Side-chain changes in a minibinder for the ParE toxin

The target is the ParE toxin of the parDE type II toxin-antitoxin system from Pseudomonadota.

Target sequence: MIWTVEYHPAVKRDLIGLGRVEAAAILKVIEERIVHGEPDKAGKTLSGQLAGCRRMRTGQTRIVYRVNGDRIEVLIIAVGMRRDNEIYDAATSRVE

Starting binder sequence: NELRRRTIEALKNRLRLLKVKKINAKLGRDVFKDEYEEEIEQLKRKGEGEGPEGKAAKAAIKASVAYFNAAIEANQKAIEVVEAAIKKLEGQ

All structures and outcomes here are computed predictions, and none has been measured in an experiment.

Is I23N, in the binder's first helix, a good idea or a bad idea for binding? A bad idea; predicted binding drops. The binder's Ile23 rests against target Tyr7, whereas asparagine loses that contact and only grazes target Val5. A small polar side chain is probably a poor partner for the aromatic ring. The starting sequence remains the working design.

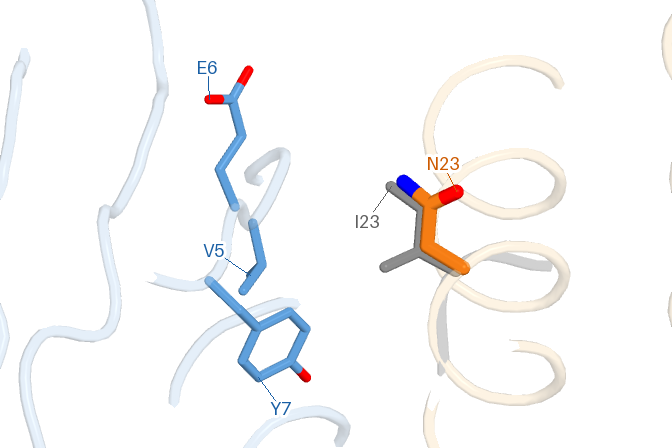
I23N beside target Val5, Glu6 and Tyr7, with the old side chain in gray, the new one in orange and target residues in blue. In every panel, a dashed line is a polar contact in that particular model; the description keeps to bonds found in a majority of the models.

Would you keep the N24V design or drop it? Drop it; predicted binding suffers badly. The binder's Asn24 hydrogen-bonds to Tyr7 on a target strand, and with valine there the complex cannot be placed reliably. Valine's side chain cannot make that bond, a likely reason for the loss.

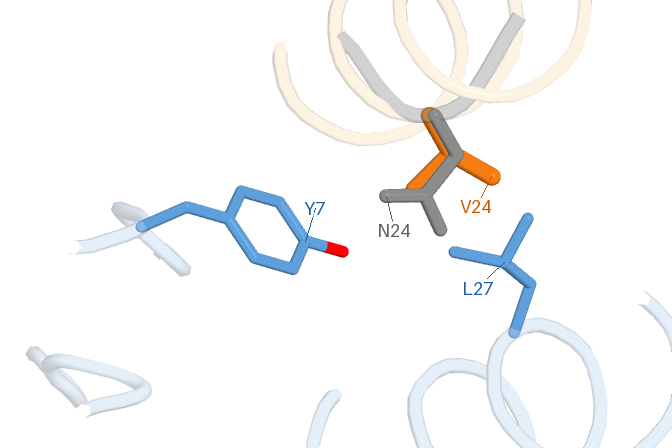
N24V with target Tyr7 and Leu27.

Will the target be bound less tightly after L27Y? Yes, less tightly, by prediction. The binder's Leu27 nestles among target Tyr7, Lys12 and Leu15. Tyrosine keeps these partners and reaches the target's own Leu27, while binder Asn24 and Val31 also gain contacts. These additions do not explain the decline, though the larger, more polar ring may fit less comfortably.

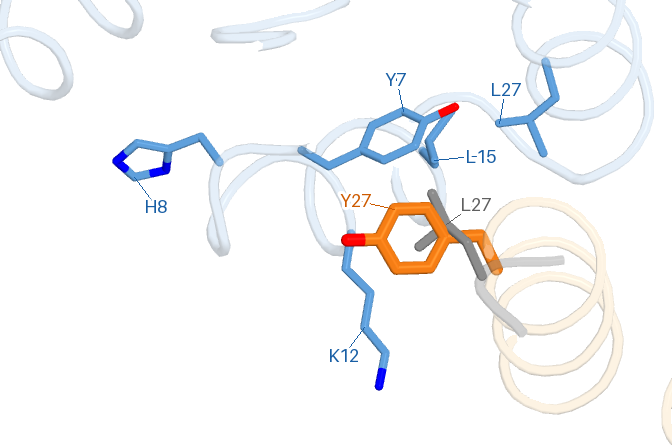
L27Y among target Tyr7, His8, Lys12, Leu15 and Leu27.

What about E39D, good idea or bad? Bad; modelled affinity falls. The binder's Glu39, further along the first helix, only brushes target Arg20, while aspartate forms a salt bridge with it. The contacts leave this result unexplained, and show that a new salt bridge need not improve a design.

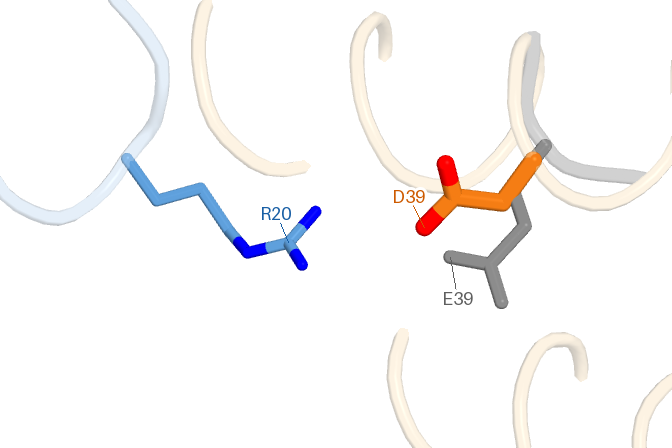
E39D next to target Arg20.

Should the R16E design be kept or dropped? Dropped; binding is expected to weaken. The binder's Arg16 lies against target Ile2 and Thr4. Glutamate hydrogen-bonds to Thr4 but gives up Ile2. The new bond, even with added contacts at binder Asn24 and Val31, apparently cannot replace arginine's reach or positive charge.

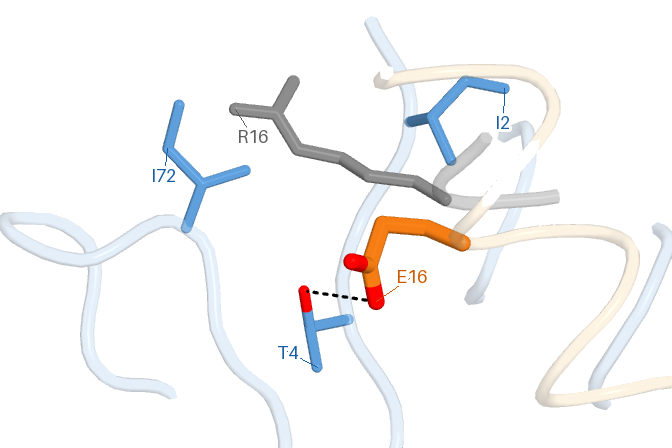
R16E with target Ile2, Thr4 and Ile72.

Does K87A loosen the hold on the target? No, the predicted hold is about equally tight. Position 87 is in the binder's second helix, where neither lysine nor alanine makes lasting contact with the target. The working design keeps its lysine.

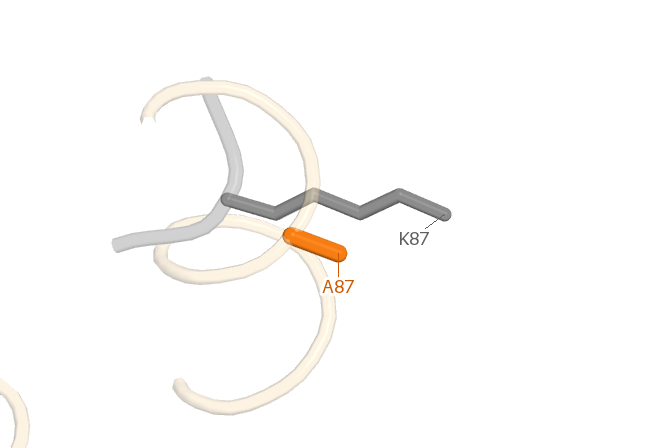
K87A, with no target residue close enough to be drawn.

Is L27N a good or a bad move for binding? A bad one; predicted binding drops sharply. The binder's leucine touches target Tyr7, Lys12 and Leu15, but the asparagine design has no dependable bound arrangement. Since the two side chains are similar in size, leucine's nonpolar character probably matters here.

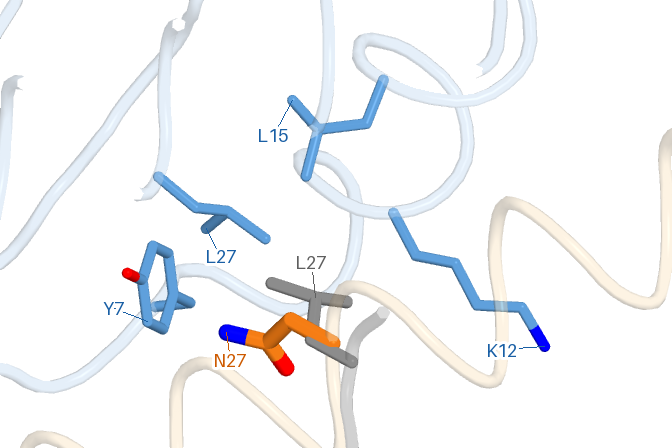
L27N laid onto the working design's pose, with target Tyr7, Lys12, Leu15 and Leu27.

Would you hold on to R16M or let it go? Let it go; computed binding is far weaker. Of the binder arginine's partners, methionine retains target Ile2 and loses target Thr4. It fares worse than glutamate, which suggests that this position needs a polar or charged tip.

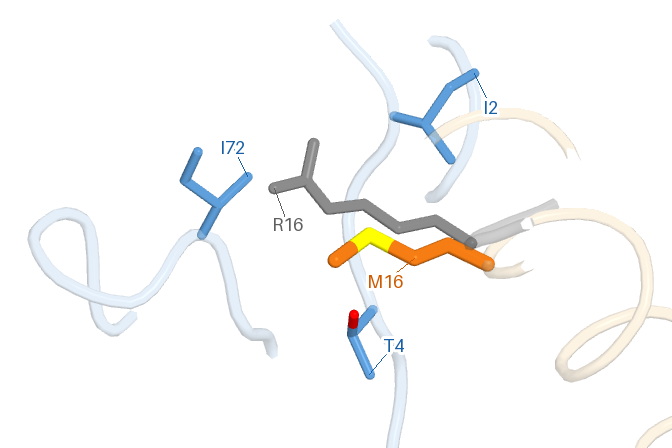
R16M beside target Ile2, Thr4 and Ile72.

Will R16L leave the target less tightly bound? Yes, much less tightly in the model. Leucine touches target Ile2 and Thr4 just as the binder's arginine does, so the contacts alone do not account for the loss. Taken with methionine and glutamate, it suggests that a purely hydrophobic side chain is unsuitable here.

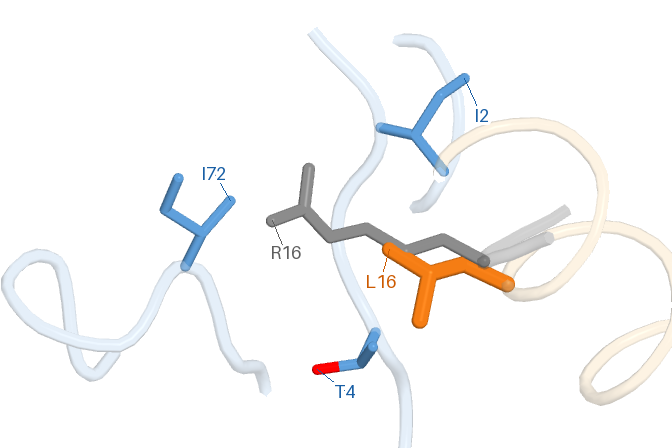
R16L near target Ile2, Thr4 and Ile72.

How about E73V, good idea or bad? Neither, really. Predicted binding holds steady. Neither glutamate nor valine engages the target consistently from this spot on the binder's second helix, and the change is not carried forward.

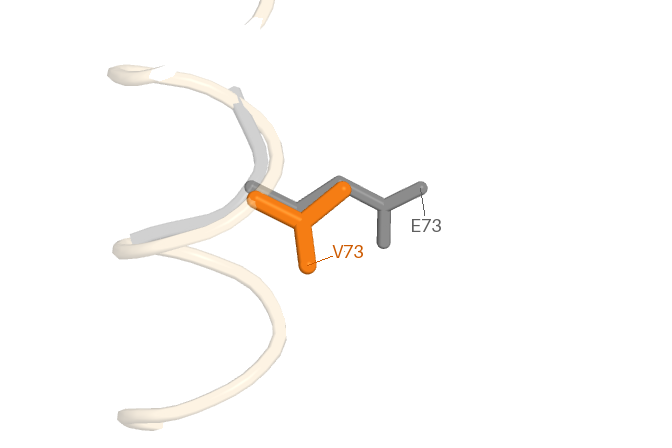
E73V, with no target residue near enough to show.

Would you keep or drop the E35Y design? Drop it; modelled binding suffers. The binder's Glu35 touches target Ile16, Gly19 and Arg20, hydrogen-bonds to the backbone of Gly19 and Arg20, and forms a salt bridge with Arg20. Tyrosine merely leans on that arginine. Losing the carboxylate and its polar interactions is the likely cost.

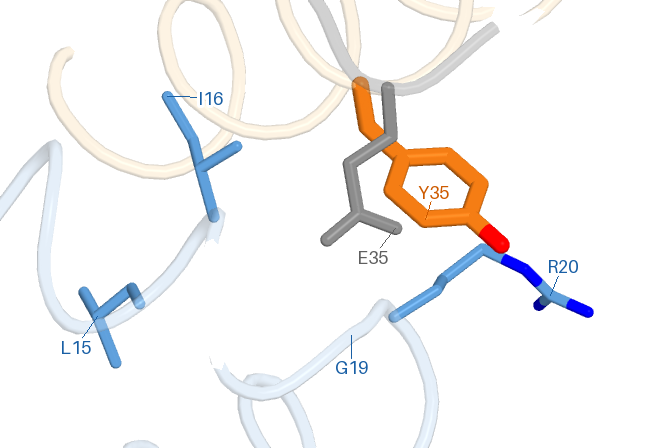
E35Y with target Leu15, Ile16, Gly19 and Arg20.

Will the target be held less tightly after V31W? Yes, a looser hold is predicted. The binder's Val31 sits against Leu15 and Ile16 on a target helix, while tryptophan meets target Arg20 and Ala23 instead. The binder gains contacts with target Ile2, Thr4 and Ile72, but its Leu17 leaves target His36, its Lys21 loses a salt bridge to target Glu31, and its Asn24 loses the bond to target Tyr7. The bulky ring seems to shift the whole binding helix.

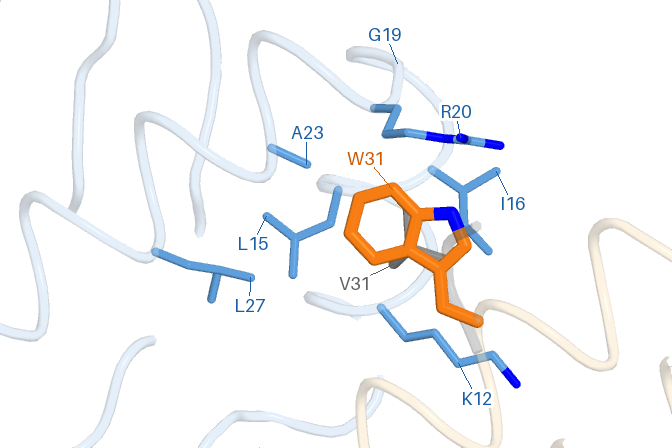
V31W among target Lys12, Leu15, Ile16, Gly19, Arg20, Ala23 and Leu27.

Is L27W a good idea or a bad one? A bad one; expected affinity falls steeply. With tryptophan replacing the binder leucine that meets target Tyr7, Lys12 and Leu15, no trustworthy complex emerges. Alongside tyrosine and asparagine, this points to a site that wants a hydrophobic side chain but has limited room.

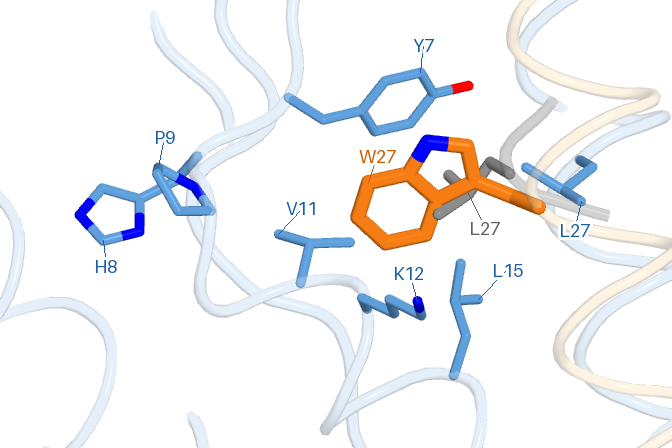
L27W with target Tyr7, His8, Pro9, Val11, Lys12, Leu15 and Leu27.

Is the V31R design one to keep or to drop? One to drop; predicted binding is far poorer. Its position on the target is uncertain, so new contacts cannot be assigned. A long, charged side chain probably suits target Leu15 and Ile16 much less well than the binder's compact valine does.

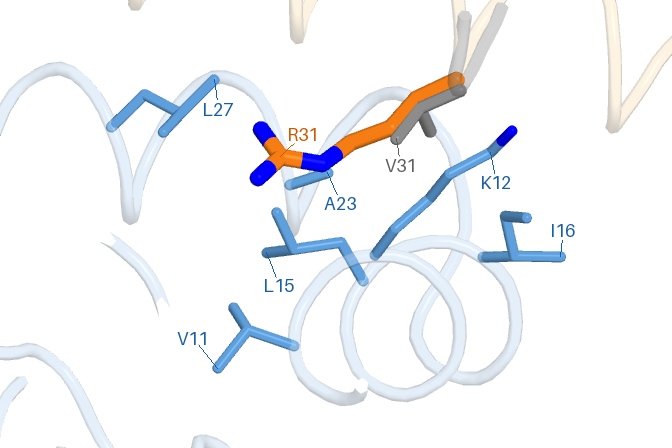
V31R laid onto the working design's pose, with target Val11, Lys12, Leu15, Ile16, Ala23 and Leu27.

Will the target be bound less tightly after D34H? No, more tightly, according to the prediction. The binder's Asp34 forms a salt bridge with target Lys12 and touches target Ile16, and histidine keeps only the Ile16 contact. Elsewhere, binder Arg16, Asn24 and Val31 reach target Ile72, Leu27 and Arg20 respectively, while binder Glu35 parts from target Gly19 and binder Tyr36 from target Arg20. The ring may be a better neighbour for isoleucine than a carboxylate is, or the gain may come from the wider resettling. This becomes the working design.

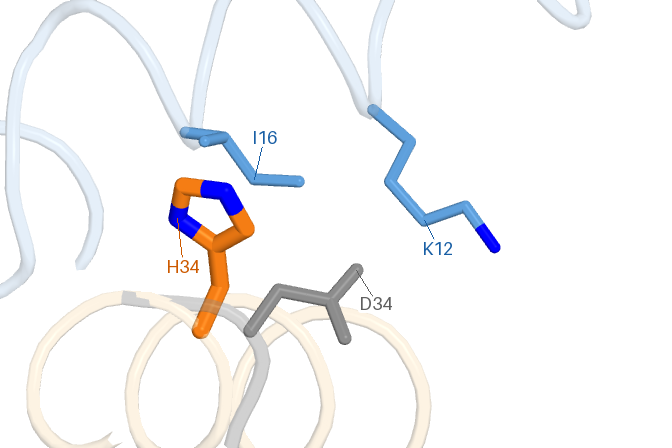
D34H beside target Lys12 and Ile16.

Is adding E35D a good idea or a bad idea? A good idea; predicted affinity rises. Like the working design's glutamate, aspartate touches target Arg20, bonds to its backbone and pairs with its charge. Binder Tyr36 now regains that arginine and binder Glu39 forms a salt bridge with it, although binder Arg16 loses target Thr4 and binder Asn24 loses target Leu27. The shorter acid may draw this end of the helix closer to Arg20. The working design now carries D34H and E35D.

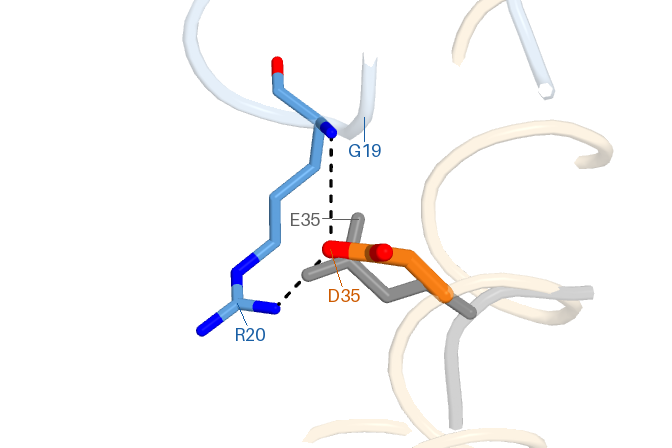
E35D with target Gly19 and Arg20.

Would you keep N24H or drop it? Either way; computed binding hardly shifts. Histidine preserves the binder asparagine's hydrogen bond to target Tyr7 and adds close contact with target Tyr7, Leu27 and Ile30. The binder also gains bonds to the backbone of target Ile2 and contact with target Thr4, but its Glu39 loses the salt bridge to target Arg20. Set beside valine, this suggests that the bond to Tyr7 matters more than extra contact. The working design retains Asn24.

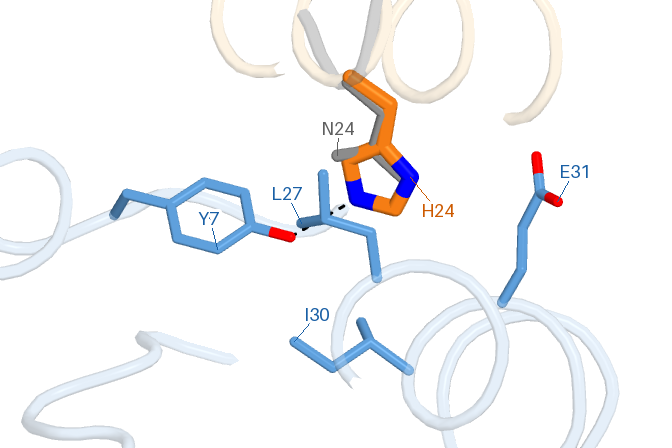
N24H among target Tyr7, Leu27, Ile30 and Glu31.

Does G28L weaken the grip on the target? No, the predicted grip is tighter. The binder's Gly28 has no side chain and scarcely reaches target Leu27, whereas leucine settles against Ala23, Ala24 and Leu27 on a target helix. Binder Asn13 also gains a hydrogen bond to the backbone of target Ile2, and binder Asn24 regains target Leu27. Leucine probably covers an unused hydrophobic patch, and may also steady the binder's helix. The change joins the working design.

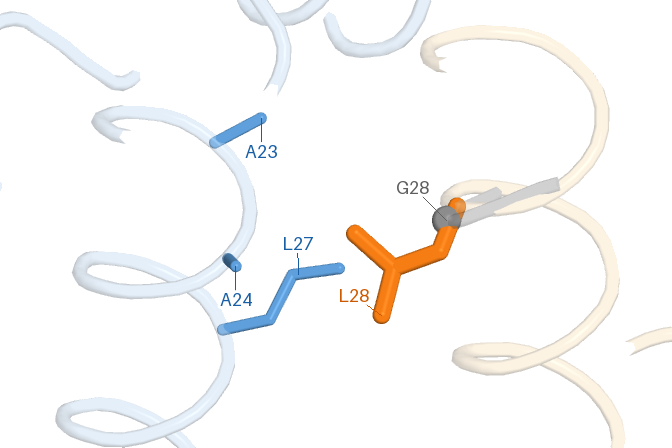
G28L with target Ala23, Ala24 and Leu27.

The best design overall combines G28L, D34H and E35D. It is predicted to bind far better than the starting design, and its interface is modelled with confidence.

Final binder sequence: NELRRRTIEALKNRLRLLKVKKINAKLLRDVFKHDYEEEIEQLKRKGEGEGPEGKAAKAAIKASVAYFNAAIEANQKAIEVVEAAIKKLEGQ

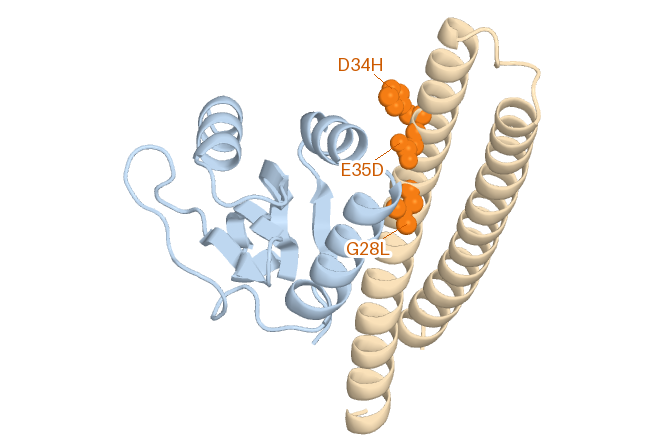
The whole final complex, with the target in pale blue, the binder in pale orange and the side chains that differ from the start as orange spheres.

For this target, the predictions favor an interface carried by the binder's first helix, with moderately sized hydrophobic side chains at its centre. Binder Ile23 meets target Tyr7, binder Leu27 fits among target Tyr7, Lys12, Leu15 and Leu27, and binder Val31 lies by target Leu15 and Ile16. A leucine at binder position 28 extends this surface over target Ala23, Ala24 and Leu27.

Around that centre they favor polar side chains on the binder: arginine at 16 beside target Ile2, Thr4 and Ile72, asparagine or histidine at 24 to hydrogen-bond with target Tyr7, histidine over aspartate at 34 against target Ile16, and an acid at 35 for target Arg20, with aspartate preferred in the presence of binder His34.

They disfavor large aromatic or strongly polar side chains at binder positions 27 and 31, hydrophobic replacements at 16 and 24, asparagine at 23, tyrosine at 35 and aspartate at 39. The changes at 73 and 87, away from the target, make little predicted difference. Added contacts and salt bridges are not enough by themselves to raise predicted affinity, which appears to depend on each side chain matching its site in both size and polarity.